The target is a DUF2624 domain-containing protein from the Terrabacteria group.

Target sequence: MNIYLISEYVNRLKKSDITYYAEKQGISLDKEEIELIYNYIKKDYKTIIYGNPKDILNEIKFKVKPLTYNKIENLYIKFKDKIDMFTQNIREG

Starting nanobody, numbered sequentially along the chain: QVQLQESGGGLVQAGGSLRLSCAASGRTYSILILGWFRQAPGKEREFVAAIWVVNGSTNYADSVKGRFTISRDNAKNTVYLQMNSLKPEDTAVYYCAALALGFFLFAEVYWGQGTQVTVSS

The predicted pose of the binder on its target:
Amino acid sequence: MNIYLISEYVNRLKKSDITYYAEKQGISLDKEEIELIYNYIKKDYKTIIYGNPKDILNEIKFKVKPLTYNKIENLYIKFKDKIDMFTQNIREG
Amino acid sequence: QVQLQESGGGLVQAGGSLRLSCAASGRTYSILILGWFRQAPGKEREFVAAIWVVNGSTNYADSVKGRFTISRDNAKNTVYLQMNSLKPEDTAVYYCAALALGFFLFAEVYWGQGTQVTVSS
């Protein structure tokens, strides 16, 4: 398995996929927010998934509704907790 | 979904070696991390080793560093755990695990059924 398969997943991503999955999570996105999130995923998915997306999250914070940002931040926290299971950095809660 | 099947467990004398295999099937293109965990009787499941699919970066629990090696066959959707210098303390059921990405940051951990490793003194 290689990085090409993850790239292919991101390359196939459509804006309608973002709308669909956000609605499943109770996140109501306007058209500008959909465009923003789509562009960050297309441009920066490696940083978001494999790196430290702190600067990206800080940029998003000032470009989306506060409730939207809170839900995005919570999604990242849950994702990081699952990553941490595989790095021996288990968070105590 | 993702399915994982472990193999290669068994009985081995202290100081010996054993190689575990884990074959992944299903939506394997979504896997970000493959790893091994273990659970000894009466203890909580603990992390052993992991490998990132994208670049082959590895992590190990301190208790196995220098003795265990995780590796992957890129073509076969298979991850291996080479266990050397085995100790009775390594006796456990070993579980293969995969962190698989759904949409964006929605990820799930998938588990195999486990394979028993028993190290006799």

All structures and changes in binding described here are predictions; none has been measured.

Step 1. Binder Leu32 in CDR1 rests on target Ile49 and Phe79, while binder Gly35 grazes target Phe86 and binder Val53 grazes target Met1 and Asn2. What does p.Leu32Ile + p.Gly35Met + p.Val53Leu do?

Result: The variant ranks far lower than the parent, the best design so far. The model finds no reliable pose for it, so the contacts cannot show which edit is responsible.

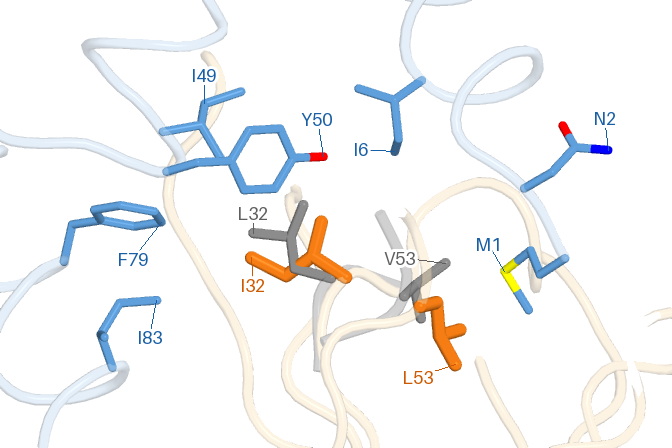
Edits p.Leu32Ile and p.Val53Leu on the parent's pose near target Met1, Asn2, Ile49 and Phe79, with old side chains gray, new ones orange and target residues blue. Here and below, any dashes link polar atoms that lie close in one sampled model; the text counts only contacts that most of the models share.

Step 2. Binder Tyr29 brushes target Leu5 and Ile6, binder Val54 meets target Ile3 and Tyr50, and binder Leu105 in CDR3 sits among target Ile48, Leu75, Tyr76 and Phe79. How does p.Tyr29Phe + p.Val54Asn + p.Leu105Lys fare?

Result: It ranks about level, and the parent stays. The phenylalanine reaches target Tyr9 and the asparagine keeps target Tyr50, but the lysine leaves the hydrophobic cluster, as a charged group might. Gains and losses may offset each other.

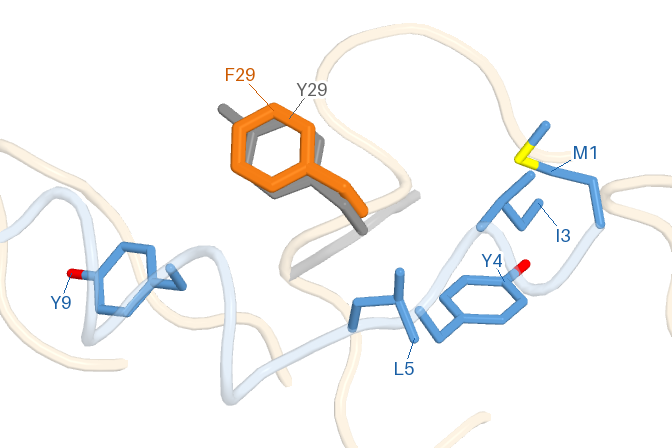
Edit p.Tyr29Phe with target Met1, Leu5 and Tyr9.

Step 3. Binder Ile31 skims target Ile6, binder Asn59 in CDR2 lies against target Thr87, and binder Ala97 in CDR3 against target Phe86. What follows from p.Ile31Val + p.Asn59Tyr + p.Ala97Tyr?

Result: This design is inferior by the score. Binder Tyr97 hydrogen-bonds to the backbone of target Phe86, but binder Ile33 and Ala50 lose their packing on that residue. The larger side chain may crowd out its neighbours.

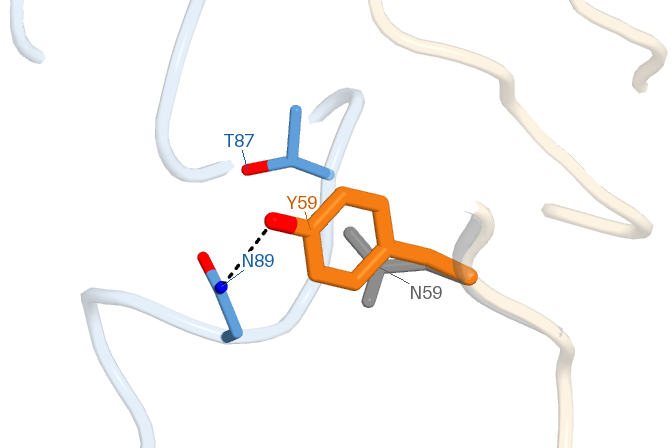
Edit p.Asn59Tyr near target Thr87 and Asn89, with the parent laid onto the new pose.

Step 4. Binder Leu99 in CDR3 nestles against target Lys82, Ile83 and Phe86. What happens with p.Leu99Gly alone?

Result: Binding is far less likely, by the model, and no dependable pose emerges. Glycine probably leaves a gap against this target helix and may also loosen the loop.

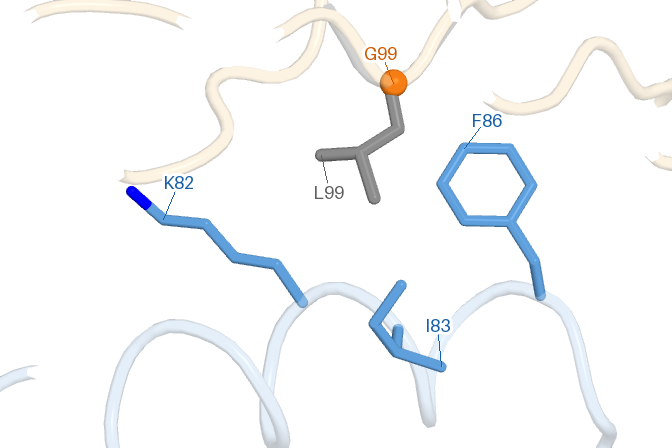
Edit p.Leu99Gly on the parent's pose, beside target Lys82, Ile83 and Phe86.

Step 5. Binder Leu32 and Leu105 both press on the patch around target Phe79, and the backbone of binder Gly102 hydrogen-bonds to target Tyr9. Where does p.Leu32Ala + p.Gly102Phe + p.Leu105Ile rank?

Result: It ranks lower. The alanine no longer reaches target Ile49 or Phe79, the phenylalanine finds no lasting partner, and the isoleucine gives up target Ile48. Thinner packing is a plausible cause, though no single edit can be blamed.

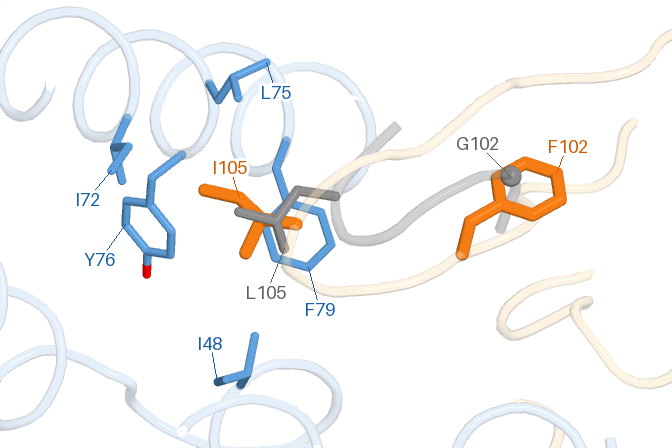
Edits p.Leu105Ile and p.Gly102Phe with target Ile48, Leu75, Tyr76 and Phe79.

Step 6. Binder Ile31 in CDR1 makes only glancing contact with target Ile6. What is the effect of p.Ile31Leu?

Result: The two designs are comparable by the score, and the parent is kept. Leucine touches the same residue just as lightly, suggesting that branching matters little at this edge.

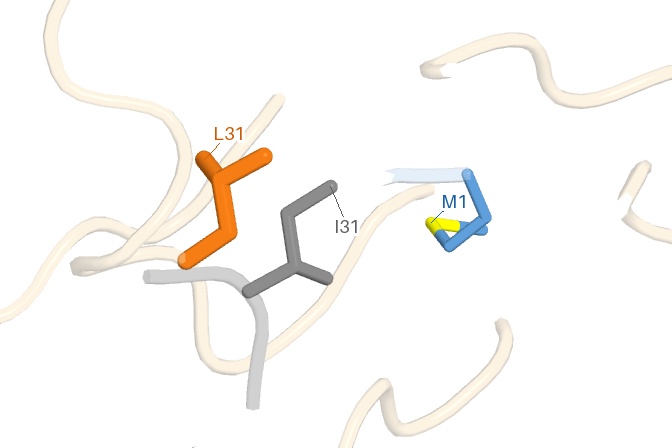
Edit p.Ile31Leu with target Met1.

Step 7. Binder Leu32 contacts target Ile49 and Phe79, binder Val54 contacts target Ile3 and Tyr50, and binder Gly102 bonds to target Tyr9. How does p.Leu32Trp + p.Val54Ile + p.Gly102Gln compare?

Result: It is about as likely to bind, by the model, and is not adopted. The pose shifts, the isoleucine moves to target Leu5 and the backbone bond disappears. Tryptophan keeps both of leucine's partners, so position 32 seems to have room for a large ring.

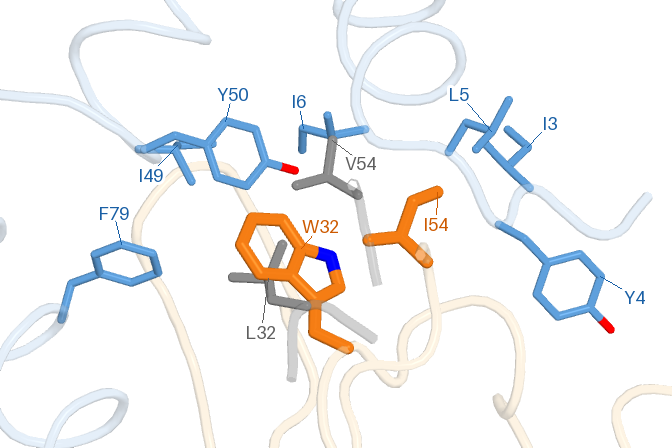
Edits p.Leu32Trp and p.Val54Ile with target Leu5, Ile49, Tyr50 and Phe79.

Step 8. Binder Ser30 has no steady partner, binder Trp52 in CDR2 bridges target Tyr50 and Ile83, and binder Ala97 adjoins target Phe86. What comes of p.Ser30Trp + p.Trp52Arg + p.Ala97Met?

Result: The variant is far inferior by the score and cannot be placed with confidence. Trading an aromatic bridge for a charge could be costly, as could bulk at position 97, but the effects are not separated.

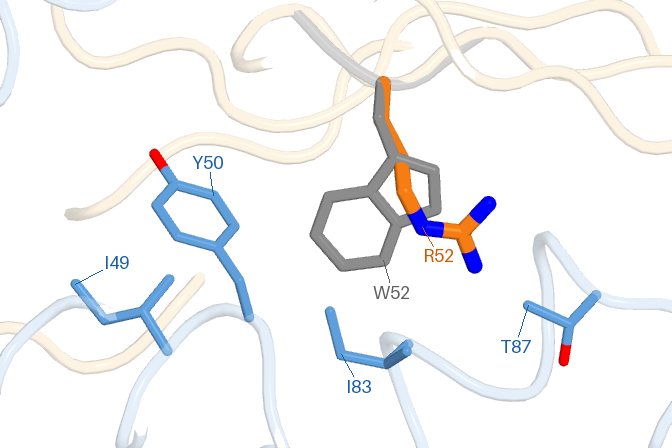
Edit p.Trp52Arg on the parent's pose, near target Tyr50, Ile83 and Thr87.

Step 9. In CDR1, binder Tyr29 skims target Leu5 and Ile6, binder Leu32 meets target Ile49 and Phe79, and binder Ile33 meets target Phe86. What does p.Tyr29His + p.Leu32Pro + p.Ile33Val bring?

Result: It ranks far lower, with no trustworthy pose to inspect. One possibility is that proline, which restricts the backbone and lacks an amide hydrogen, distorts the loop.

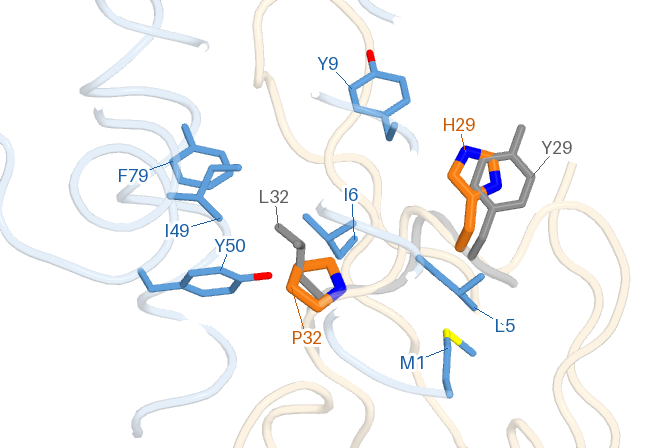
Edits p.Tyr29His and p.Leu32Pro on the parent's pose, near target Leu5, Ile6, Ile49 and Phe79.

Step 10. Binder Phe106 in CDR3 leans on target Gln25 and Leu75. How does p.Phe106Asp fare?

Result: The design ranks far higher and becomes the parent. Aspartate hydrogen-bonds to target Tyr21 and packs against it while still touching target Leu75. Binder Leu32 also gains target Ile6, and binder Phe104 gains target Tyr45 and Ile49. A carboxylate is a good acceptor for a tyrosine hydroxyl, and the smaller side chain may let the loop settle closer.

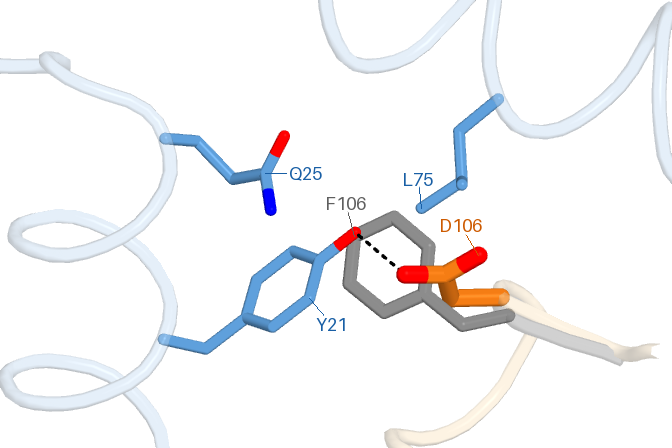
Edit p.Phe106Asp with target Tyr21, Gln25 and Leu75.

Step 11. Binder Ser30 now grazes target Ile6, and binder Ala50 abuts target Phe86. Binder Phe104 covers target Ile41, Tyr45, Ile48 and Ile49, with a backbone bond to target Tyr9. What happens with p.Ser30Leu + p.Ala50Gly + p.Phe104Ile?

Result: It is superior by the score, and all three edits carry forward. The leucine packs against target Tyr9, the isoleucine retains target Ile41 and Ile49, and binder Ala61 gains a backbone bond to target Gln88. These gains may outweigh lighter packing at positions 50 and 104 and the loss of backbone bonds to target Tyr9.

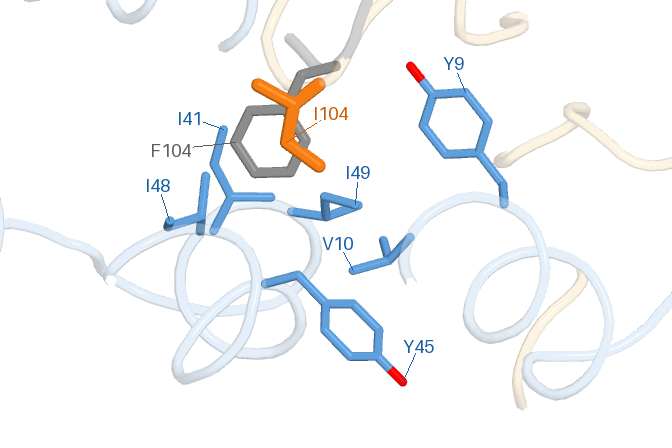
Edit p.Phe104Ile with target Tyr9, Ile41, Tyr45, Ile48 and Ile49.

Step 12. Binder Ile33 lies on target Ile83 and Phe86, binder Ala97 shares the latter, and binder Asp106 bonds to target Tyr21. Where does p.Ile33Glu + p.Ala97Leu + p.Asp106Ser stand?

Result: By the model, it is far less likely to bind, and its pose is uncertain. A charge in a hydrophobic patch, crowding and the loss of a hydrogen bond are all possible causes.

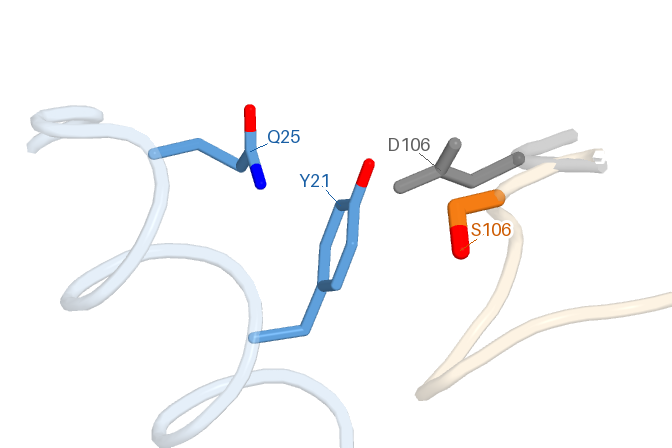
Edit p.Asp106Ser on the parent's pose, beside target Tyr21 and Gln25.

Step 13. Binder Ala107 in CDR3 touches target Phe79, and its backbone bonds to target Lys82. What does p.Ala107Tyr do?

Result: The variant ranks far lower. Tyrosine keeps both interactions, so the local contacts do not explain the drop. Elsewhere, binder Leu32, Ile33 and Ala61 lose target Ile6, Ile83 and Gln88 respectively, hinting that the bulky ring disturbs the wider fit.

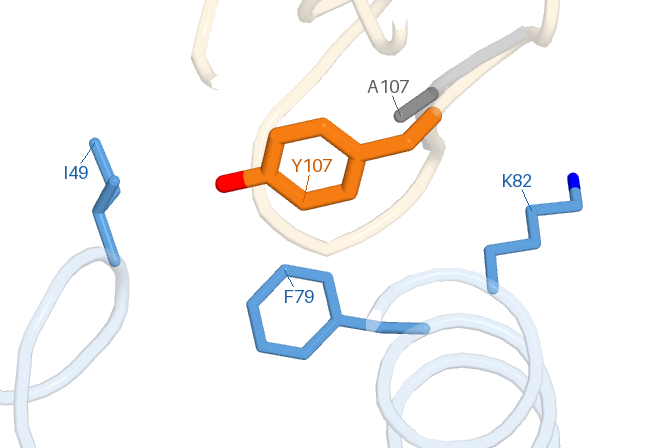
Edit p.Ala107Tyr with target Ile49, Phe79 and Lys82.

Step 14. Binder Tyr29 now rests on target Leu5, binder Ala100 has no regular partner, and binder Gly102 only brushes target Tyr9. How does p.Tyr29Asp + p.Ala100Arg + p.Gly102Leu compare?

Result: It is more likely to bind, by the model, and takes over as parent. The edited positions contact much what they did before, but binder Leu30, Val53 and Leu101 gain target Ile6, Asn2 and Phe79 respectively. The benefit may be indirect, through loop shape, and cannot be assigned to one edit.

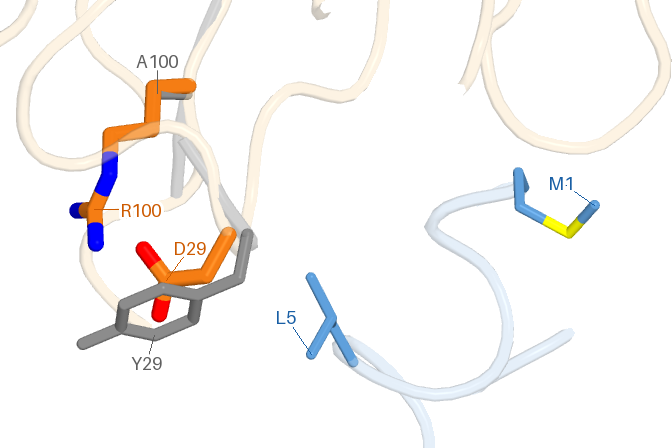
Edits p.Tyr29Asp and p.Ala100Arg with target Met1 and Leu5.

Step 15. Binder Gly35 lies just within reach of target Phe86, binder Val54 meets target Ile3 and Tyr50, and binder Leu99 meets target Lys82, Ile83 and Phe86. What follows from p.Gly35Arg + p.Val54Met + p.Leu99Gly?

Result: By the score, it is far inferior. The pose shifts, the methionine lands on target Leu5 and Glu8, and binder positions 33, 37 and 99 all lose target Phe86. Step 4 suggests that removing the leucine could suffice, though the arginine may add to the damage.

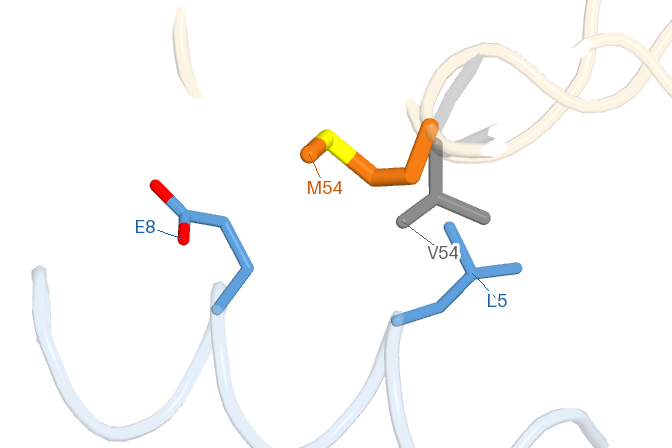
Edit p.Val54Met near target Leu5 and Glu8, with the parent laid onto the new pose.

Step 16. In CDR3, binder Phe103 fits among target Leu13, Asp17, Ile18 and Tyr21, while binder Leu102 and Glu108 skim target Tyr9 and Lys82 respectively. What is the effect of p.Leu102Tyr + p.Phe103Glu + p.Glu108Leu?

Result: The design ranks far lower. The tyrosine reaches target Tyr21, but the other two new residues hold no stable contact, and binder Ile104 loses target Ile41. Glutamate probably suits a largely hydrophobic site beside target Asp17 poorly, although it is not tested alone.

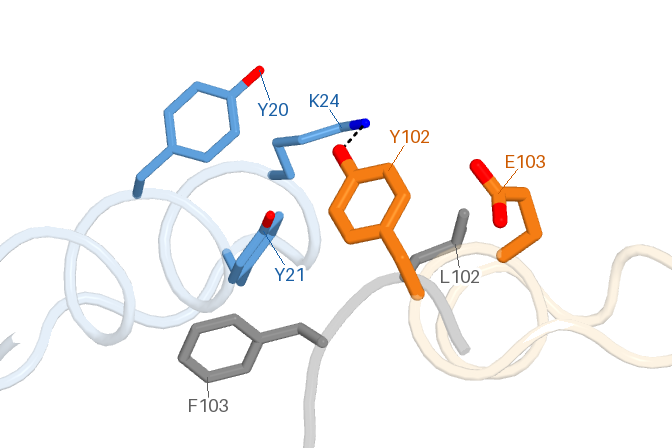
Edits p.Phe103Glu and p.Leu102Tyr near target Tyr20, Tyr21 and Lys24, with the parent laid onto the new pose.

Step 17. Binder Leu32 still sits against target Ile49 and Phe79. What comes of p.Leu32Phe?

Result: The ranking is essentially unchanged, and the parent stays. Phenylalanine keeps both partners and adds target Ile6 and Ile83. As in step 7, a ring appears to fit here, but extra contacts need not improve predicted binding.

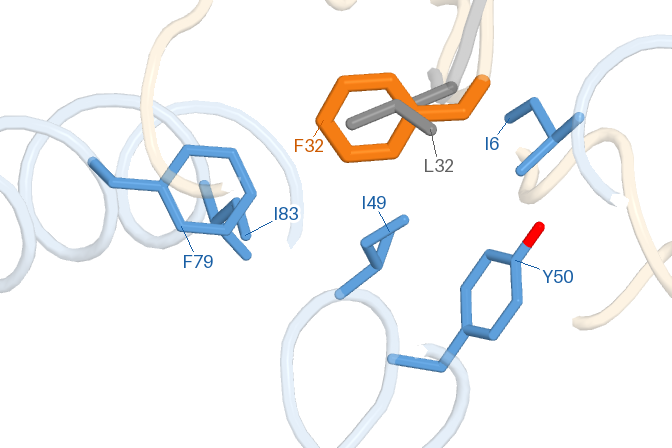
Edit p.Leu32Phe with target Ile6, Ile49, Phe79 and Ile83.

Step 18. Binder Ile33 contacts target Ile83 and Phe86, binder Asp106 bonds to target Tyr21, and binder Val109 covers target Met85 and Phe86. How does p.Ile33Pro + p.Asp106Phe + p.Val109Thr fare?

Result: Binding is less likely, by the model. Phenylalanine returns to target Gln25 and Leu75 without the hydrogen bond, proline keeps only target Phe86, and threonine makes just faint contact. Undoing step 10 probably contributes, perhaps along with the reduced packing.

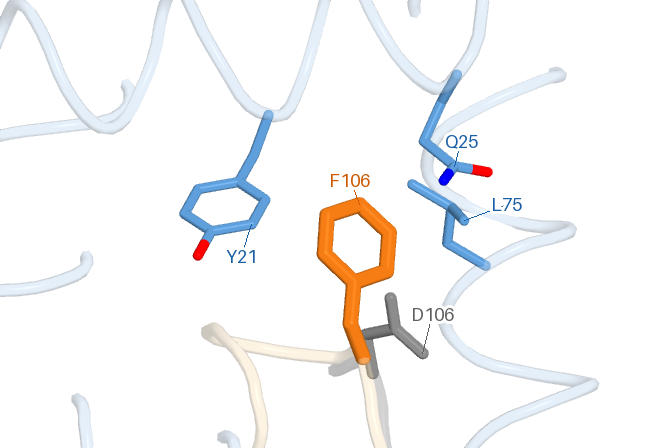
Edit p.Asp106Phe with target Tyr21, Gln25 and Leu75.

Step 19. Binder Leu30 spans target Leu5, Ile6 and Tyr9, binder Leu102 grazes that tyrosine, and binder Asp106 bonds to target Tyr21. Where does p.Leu30Phe + p.Leu102Pro + p.Asp106Ser rank?

Result: It ranks far lower. The phenylalanine packs against target Tyr4 and Tyr9, the proline touches only lightly, and the serine merely brushes target Gln25. Serine may be too short to reach target Tyr21, and proline may constrain CDR3, but their shares are unknown.

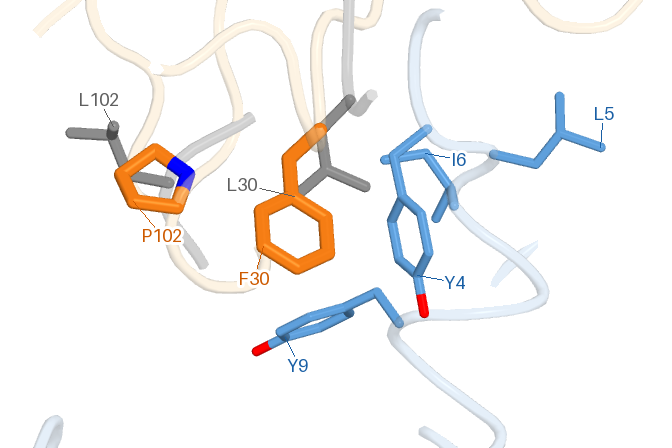
Edits p.Leu30Phe and p.Leu102Pro with target Tyr4, Leu5, Ile6 and Tyr9.

The best design overall is the parent from step 14, carrying p.Tyr29Asp + p.Ser30Leu + p.Ala50Gly + p.Ala100Arg + p.Gly102Leu + p.Phe104Ile + p.Phe106Asp. It ranks far higher than the start, and its interface is predicted with confidence.

Final sequence: QVQLQESGGGLVQAGGSLRLSCAASGRTDLILILGWFRQAPGKEREFVAGIWVVNGSTNYADSVKGRFTISRDNAKNTVYLQMNSLKPEDTAVYYCAALRLLFILDAEVYWGQGTQVTVSS

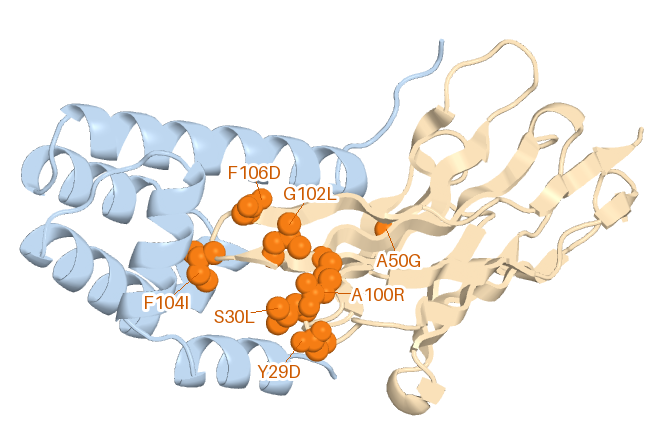
The whole final complex, with the target pale blue, the binder pale orange and side chains that differ from the start as orange spheres.

The predictions favor a binder that covers this target's helices with mostly hydrophobic side chains. Target Phe86 and its neighbours are enclosed by binder Ile33, Trp52, Ala97, Leu99 and Val109, together with framework Phe37, Phe47 and Trp111. Of these, only Leu99 is tested alone, and removing its side chain is very costly. Binder Leu32, Ile104 and Leu105 cover the patch around target Ile49 and Phe79, binder Phe103 fills the site by target Ile18, and binder Leu30 lies along the target's first helix. Position 32 accepts aromatic rings without clear gain, and lysine at 105 is tolerated in one combination.

The clearest improvement is polar: aspartate at binder position 106, hydrogen-bonded to target Tyr21. The predictions also favor a small side chain at binder position 107, where tyrosine is best avoided, as is glycine at 99. With less certainty, because the edits come in groups, they argue against a negative charge at binder positions 33 and 103, arginine at 52, bulk at 35 and 97, serine at 106, and proline in the contacting loops.